The target is a bacterial type-4 uracil-DNA glycosylase, a repair enzyme that removes uracil from DNA. The site combines loops and helices, with several basic side chains and a hydrophobic patch. The binder is a 67-residue minibinder that lays its first helix across this surface. All structures and binding changes are computational predictions, with no confirmation by measurement.

Target sequence: MDSKTVKLNEIAKEIERCDVCKKDKSGKAVPGEGNPDAEIVFVGEAPGRQEAKIGRPFVGRSGKFLRSLIREIGLVEEEVFITSPVKYLPDRGTPTSKDIAHGKIHLEKQLEIIDPKIIVLLGSVAAQGVLEEKIPIKKNHGNNIKKDRKLYFITFHPSAAIRFPPLKKLIMEDFEKLKSIL

Starting binder: MKELTEEEYEEFMEILKSLKMVIELMKDGEDYPGLSKKELKRRYREYKAKLLKYMSGEEAREILKNL

In silico complex, binder last:
Amino acid sequence: MDSKTVKLNEIAKEIERCDVCKKDKSGKAVPGEGNPDAEIVFVGEAPGRQEAKIGRPFVGRSGKFLRSLIREIGLVEEEVFITSPVKYLPDRGTPTSKDIAHGKIHLEKQLEIIDPKIIVLLGSVAAQGVLEEKIPIKKNHGNNIKKDRKLYFITFHPSAAIRFPPLKKLIMEDFEKLKSIL
Amino acid sequence: MKELTEEEYEEFMEILKSLKMVIELMKDGEDYPGLSKKELKRRYREYKAKLLKYMSGEEAREILKNL
Repeated sequence: MDSKTVKLNEIAKEIERCDVCKKDKSGKAVPGEGNPDAEIVFVGEAPGRQEAKIGRPFVGRSGKFLRSLIREIGLVEEEVFITSPVKYLPDRGTPTSKDIAHGKIHLEKQLEIIDPKIIVLLGSVAAQGVLEEKIPIKKNHGNNIKKDRKLYFITFHPSAAIRFPPLKKLIMEDFEKLKSIL
Repeated sequence: MKELTEEEYEEFMEILKSLKMVIELMKDGEDYPGLSKKELKRRYREYKAKLLKYMSGEEAREILKNL
């Protein structure tokens, strides 16, 4: 088992023991999953109910949509890494700013270990958790930011296509742009 | 306070997630067909009204402030 896998497993154990992460949340920890050597990491928001039952990210309806987008642009799901700033299902459906700030502690460690070239920010919670910025997603989707020799690609969270079907086309166009910079 | 059924809990969670998304979509950006600022304001009012089925107006304002 390589060094990155061991370090990521240690972070997963820290998350499972973390009382602050668990406060006002339920279900299993969802630390993230994928290739420890991934060049591309997808950052979401928080687990949904299906994710919290299983302990895996993006297994519900919006998660299946994300995984289909990943495949459509030619990526192998097993070669990417998928995570979120918030590791447990919030009892009130959405994370607070305090949840995001705490989750950043674990998320930063994961990103340092993986050391990807591209970080895909799936919505405003991801942007806040990774960049500590409140990025207006409607204005900035499909754009990227270069920082510290990494590229941060901004798009909507895949759940937006579920809740607001007119956004599906915009998300698909964003993933075509993402394909062009792979 | 009355405990929520599984169906009521799902409705409550979906209302909160939808409100957060509407608030985000109302921020700066171009109007998109079917998601104009006018349509988003209409949906905001609709979801807020649904939220009031579960709490007082004061409680709703506090939650919305933190979304």

## Round 1

Introducing Lys17→Arg + Ser18→Phe + Lys20→Tyr + Arg43→Glu gives a predicted decline in binding. In the starting binder, Lys17 and Lys20 lie against target Thr94, and Arg43 against target Phe164. The variant cannot be placed reliably, so its contacts are unknown. The starting design is kept.

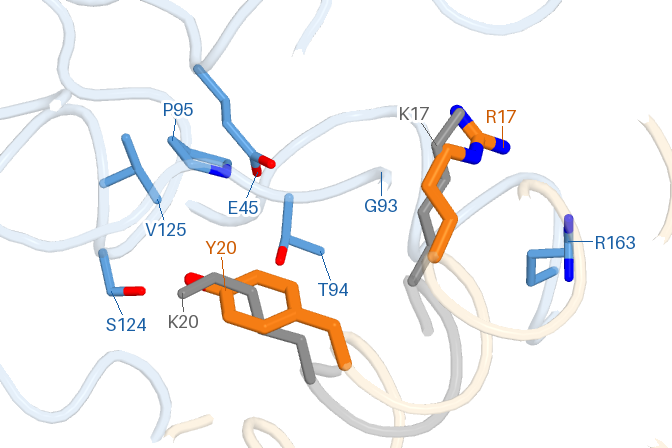
Lys17→Arg + Lys20→Tyr near target Gly93, Thr94 and Arg163, with old side chains gray, new ones orange and target residues blue. Each close-up shows one of several predicted models, with close polar atoms joined by dashes; the discussion ignores those that don't recur across predictions.

## Round 2

Following Glu6→Arg + Glu10→Gln + Met13→Leu + Leu35→His, the binder is predicted to bind far more weakly, and the changes are discarded. Both glutamates form salt bridges with target Arg49, while Leu35 sits against target Phe164, Pro166 and Leu167. No dependable pose emerges, but removing the acids and making a hydrophobic contact more polar are plausible costs.

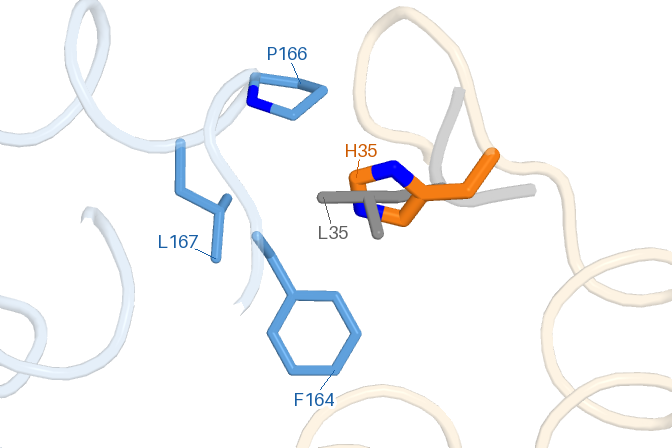
Leu35→His beside target Phe164, Pro166 and Leu167, with the variant overlaid on the earlier pose.

## Round 3

Predicted affinity after Lys20→Phe + Ile63→Asp is reduced. Binder Lys20 rests on target Thr94, and Ile63, in the third helix, only grazes target Arg92. The variant's placement is uncertain, leaving the cause open, and it is dropped.

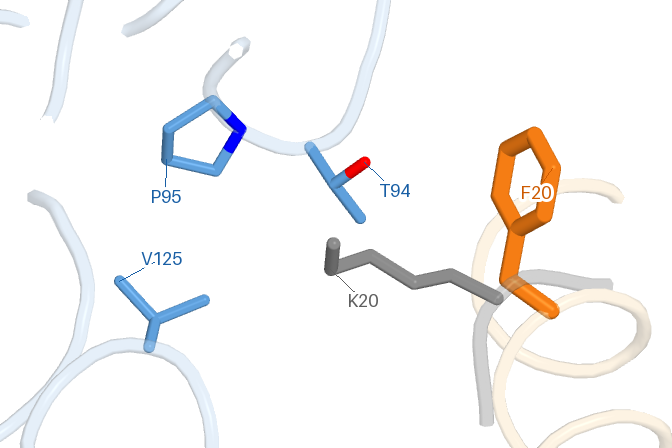
Lys20→Phe beside target Thr94, Pro95 and Val125.

## Round 4

Introducing Lys20→Gln + Asp31→Ser lowers predicted binding, again without a trustworthy pose. The binder's loop residue Asp31 hardly reaches target Lys138. Tyrosine, phenylalanine and glutamine all remove the positive charge at position 20, which may be a shared liability. The starting design still stands.

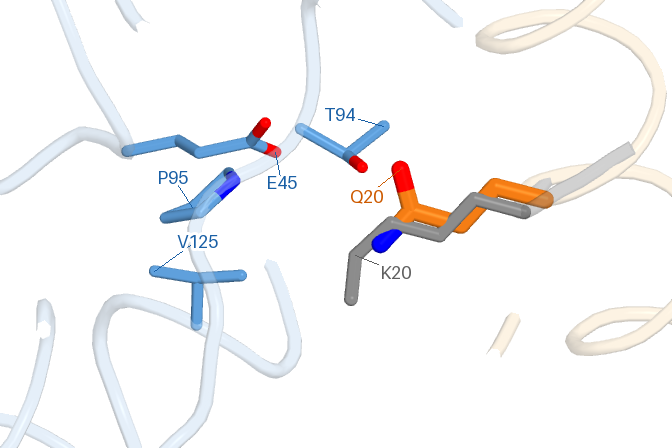
Lys20→Gln beside target Glu45, Thr94, Pro95 and Val125.

## Round 5

Following Lys20→Arg + Leu25→Tyr, the binder is predicted to bind more strongly. Arg20 keeps the contact with target Thr94 and adds a salt bridge to Glu45, which its long, positively charged side chain suits. Tyr25 retains leucine's backbone hydrogen bond to target Lys138 and its contacts with Phe164 and Leu167, and now also lies against Lys138 and Phe156. Binder Met21 gains contact with target Ser159. Either change could be responsible, and both enter the best design so far.

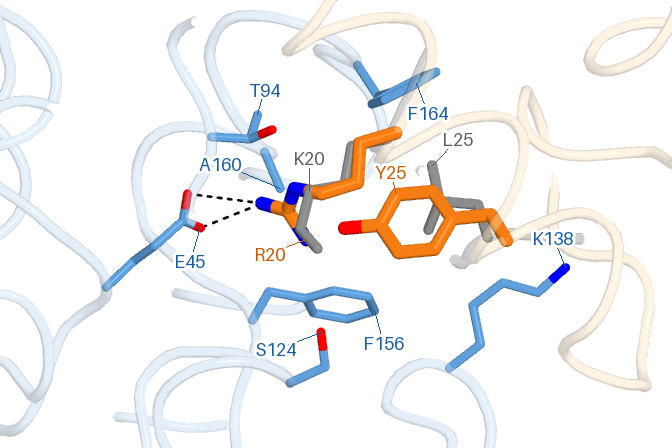
Leu25→Tyr + Lys20→Arg among target Glu45, Thr94, Lys138, Phe156 and Phe164.

## Round 6

Predicted affinity after Tyr9→Phe + Lys17→Val + Glu24→Ala + Leu35→Ile is greatly reduced. In the best design so far, Tyr9 hydrogen-bonds to the backbone of target Asp91, and Glu24 to target Ser124. Neither replacement side chain can make such a bond, which may matter, although the variant's binding mode is unresolved. The changes are discarded.

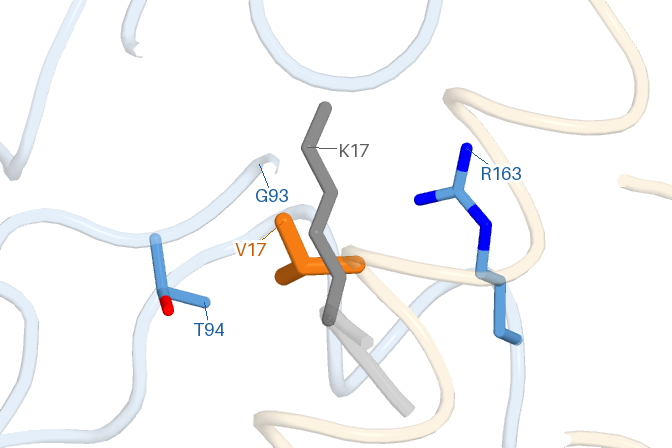
Lys17→Val beside target Gly93, Thr94 and Arg163.

## Round 7

Introducing Glu10→Pro + Glu24→Lys gives a steep predicted decline, and the pair is dropped. Proline cannot replace the salt bridge from Glu10 to target Arg49 and tends to disrupt helices. Lysine reverses the charge of the residue that bonds to target Ser124. Without a reliable pose, both explanations remain inferences.

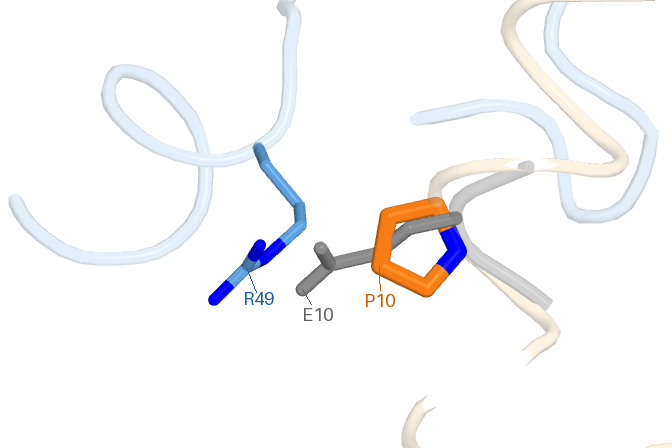
Glu10→Pro beside target Arg49, with the variant overlaid on the earlier pose.

## Round 8

Following Ser18→Gly + Arg20→Lys + Tyr25→Phe + Ile63→Gly, the binder is expected to bind far more weakly and cannot be positioned with confidence. Glycine removes the side chains through which Ser18 hydrogen-bonds to target Arg163 and Ile63 touches target Arg92, and it may loosen both helices. The conservative changes at positions 20 and 25 therefore cannot be judged separately. None is kept.

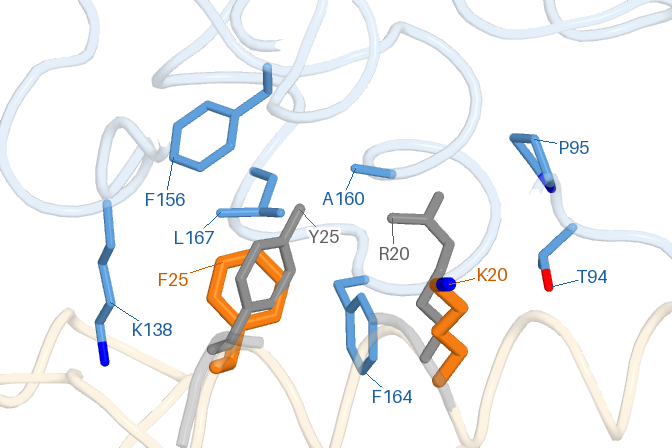
Tyr25→Phe + Arg20→Lys near target Thr94, Lys138, Phe156 and Phe164.

## Round 9

Predicted affinity after Lys17→Glu + Ser18→Arg + Arg20→Ile + Arg43→Pro falls sharply, and the set is rejected. Glu17 would remove a like-charge pairing with target Arg163, but Arg18 could create another. Ile20 cannot form a salt bridge to target Glu45, and Pro43 cannot replace arginine's hydrogen bond to the Arg163 backbone. No credible pose is available to distinguish these effects.

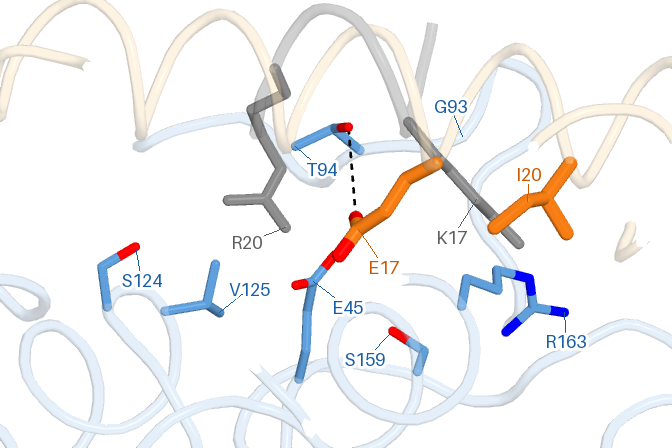
Lys17→Glu + Arg20→Ile near target Glu45, Gly93, Thr94 and Arg163.

## Round 10

Introducing Tyr9→Lys + Leu16→Ile + Arg20→Lys + Tyr25→Leu produces a large predicted loss, with no settled pose. The set undoes round 5, so it probably gives up the contacts with target Glu45 and Phe156. It also alters the binder residues facing target Asp91 and Arg92. The round 5 design remains in place.

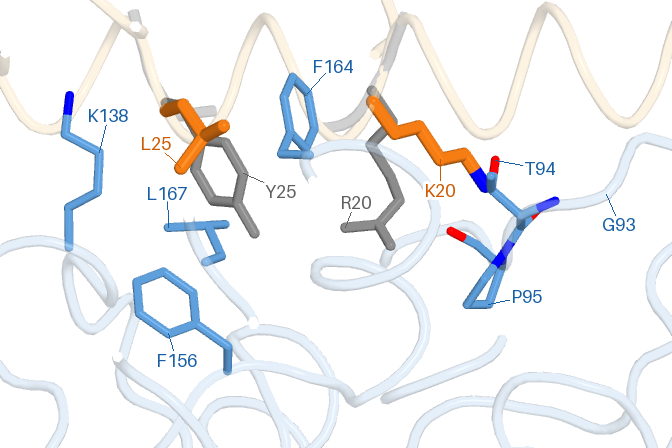
Tyr25→Leu + Arg20→Lys near target Thr94, Lys138, Phe156 and Phe164, with the variant overlaid on the earlier pose.

## Round 11

Following Tyr25→Leu + Asp28→Glu + Lys41→Glu + Lys53→Gln, the binder is predicted to bind more weakly. Leu25 still meets target Lys138 and Phe164 but loses Phe156 and Leu167. Glu28 adds hydrogen bonds to the backbone of target Ile137 and Lys139, while binder positions 41 and 53 have no stable target contact before or after. Loss of the aromatic ring is the likeliest cost, though it is not isolated. The set is discarded.

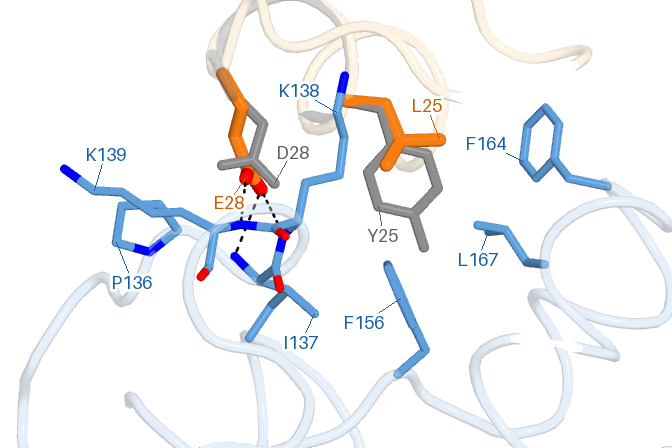
Tyr25→Leu + Asp28→Glu near target Ile137, Lys138, Lys139, Phe156 and Phe164.

## Round 12

Predicted affinity after Tyr32→Gln + Arg43→Met is much lower, and neither change is kept. Binder Tyr32 hydrogen-bonds to target His141 and the Lys138 backbone while resting against Leu170. Glutamine lacks its broad ring, and methionine lacks the donor groups with which Arg43 can bond to the target Arg163 backbone. Either loss could contribute, but the pose is too uncertain to tell.

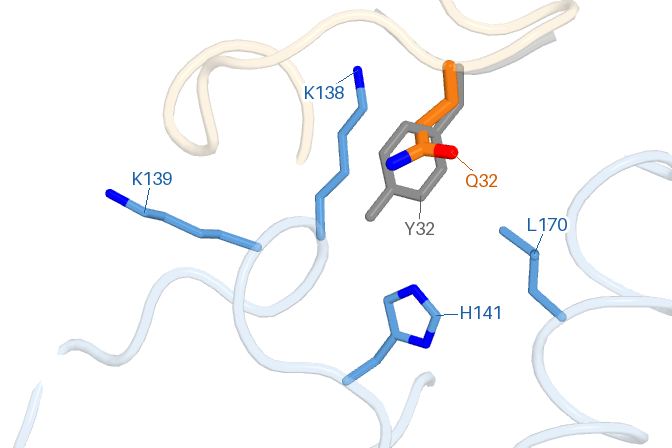
Tyr32→Gln beside target Lys138, Lys139, His141 and Leu170.

## Round 13

Introducing Lys2→Arg + Tyr9→Arg + Leu16→His + Asn66→Glu improves predicted binding. Arg9 trades a hydrogen bond to the backbone of target Asp91 for a salt bridge with that residue and a hydrogen bond to target Ser26. His16 keeps leucine's contact with target Arg92 and adds a hydrogen bond to Thr94. Position 66, previously unengaged, now forms a salt bridge with Arg92, whereas position 2 still makes no steady contact.

Elsewhere, binder Phe12 gains contact with Arg92, and Glu6 loses its salt bridge to target Arg49. Better polar matching to the target loop may explain the gain, and all four changes are carried forward.

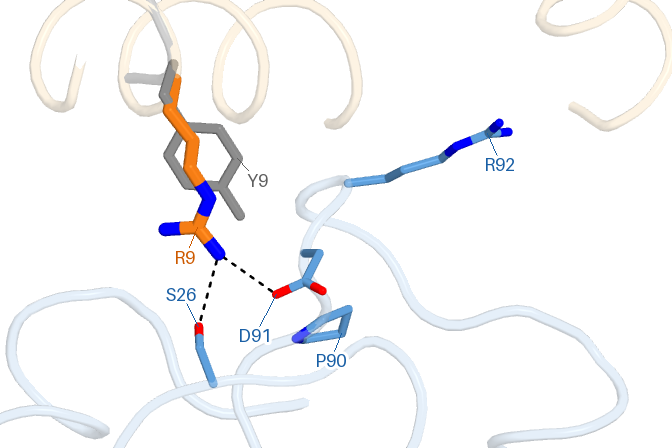
Tyr9→Arg beside target Ser26, Pro90, Asp91 and Arg92.

## Round 14

Following Ser18→Thr + Asp28→Glu + Asp31→Glu + Tyr47→Gln, the binder is predicted to bind more strongly and becomes the best design so far. Thr18 preserves the hydrogen bond to target Arg163. Glu28, longer than aspartate, extends beyond target Lys138 to touch Pro136 and hydrogen-bond to the Ile137 backbone. Binder positions 31 and 47 form no lasting target contacts.

Binder Met13 gains contact with target Arg49 and Tyr32 with His141, while Met21 loses Arg163. Glu28 is a plausible contributor, but it did not rescue round 11, where Tyr25 was absent.

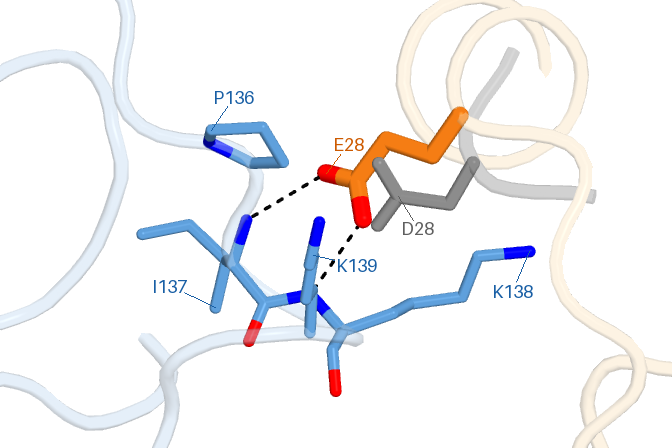
Asp28→Glu beside target Pro136, Ile137, Lys138 and Lys139.

## Round 15

Predicted affinity after His16→Asn + Tyr25→Arg + Gly29→Ala + Leu67→Met drops steeply, and the set is rejected. Arg25 would replace a ring lying against target Phe156 and Phe164 with a positive charge near Lys138. The shorter Asn16 may miss target Thr94, while binder positions 29 and 67 are peripheral. These readings are tentative because the variant has no reliable placement.

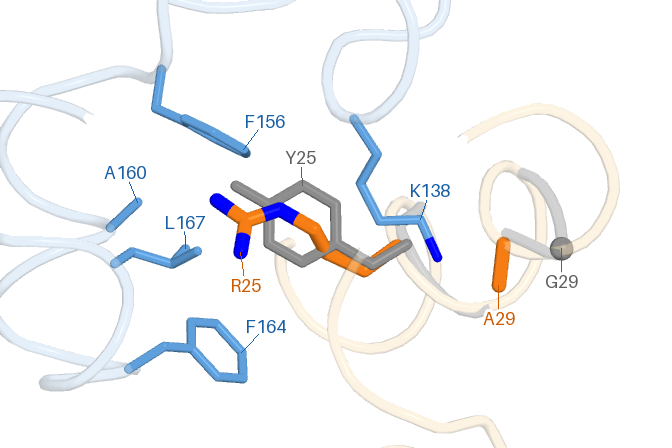
Tyr25→Arg + Gly29→Ala near target Lys138, Phe156 and Phe164, with the variant overlaid on the earlier pose.

## Round 16

Introducing Leu40→Phe + Arg43→Leu gives a predicted decline, and the pair is dropped. Both new side chains touch target Phe164, but Leu43 loses the hydrogen bond to the target Arg163 backbone. Binder Tyr32 also loses its close contact with target His141, and Leu35 with Lys138. The extra hydrophobic contact apparently fails to offset these losses.

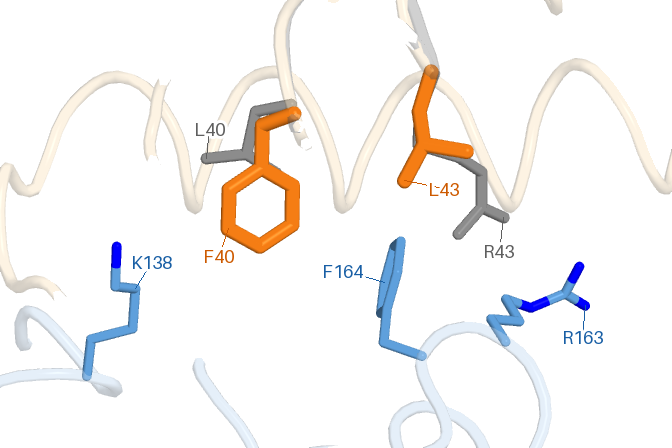
Arg43→Leu + Leu40→Phe beside target Lys138, Arg163 and Phe164.

## Final design

The best design overall comes from round 14 and combines the changes of rounds 5, 13 and 14. It is predicted to bind far better than the start, with a confidently modelled interface. In this model the Glu6 salt bridge to target Arg49 is present again, while the Arg9 contacts do not persist.

Final binder: MRELTEEEREEFMEIHKTLRMVIEYMKEGEEYPGLSKKELKRRYREQKAKLLKYMSGEEAREILKEL

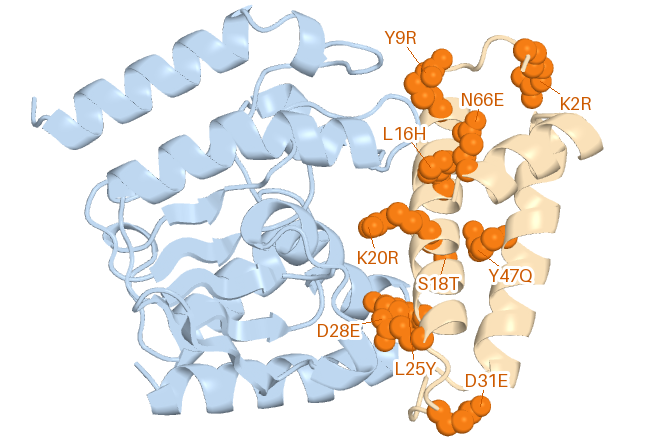
The final complex, with the target pale blue, the binder pale orange and side chains that differ from the start as orange spheres.

## What the predictions favor

The predictions favor a hydrophobic cluster with matched polar partners around it. Binder Met21, Val22, Tyr25 and Leu35 cover target Phe164, with the tyrosine ring also reaching Phe156. Tyr32 supplies both a ring for target Leu170 and a hydrogen bond to His141.

Among polar positions, the favored design has Arg20 for target Glu45, and glutamates at 6, 14 and 66 for target Arg49, Arg163 and Arg92, respectively. Hydrogen bonds run from binder His16 to target Thr94, Thr18 to Arg163, Glu24 to Ser124, Glu28 to the Ile137–Lys138 backbone, and Arg43 to the Arg163 backbone.

The predictions disfavor sets that remove the positive charge at position 20, replace Tyr25, Tyr32 or Arg43, strip the acids at 10 or 24, or put proline or glycine into helices. Because every round combines changes, these preferences are inferences rather than isolated effects.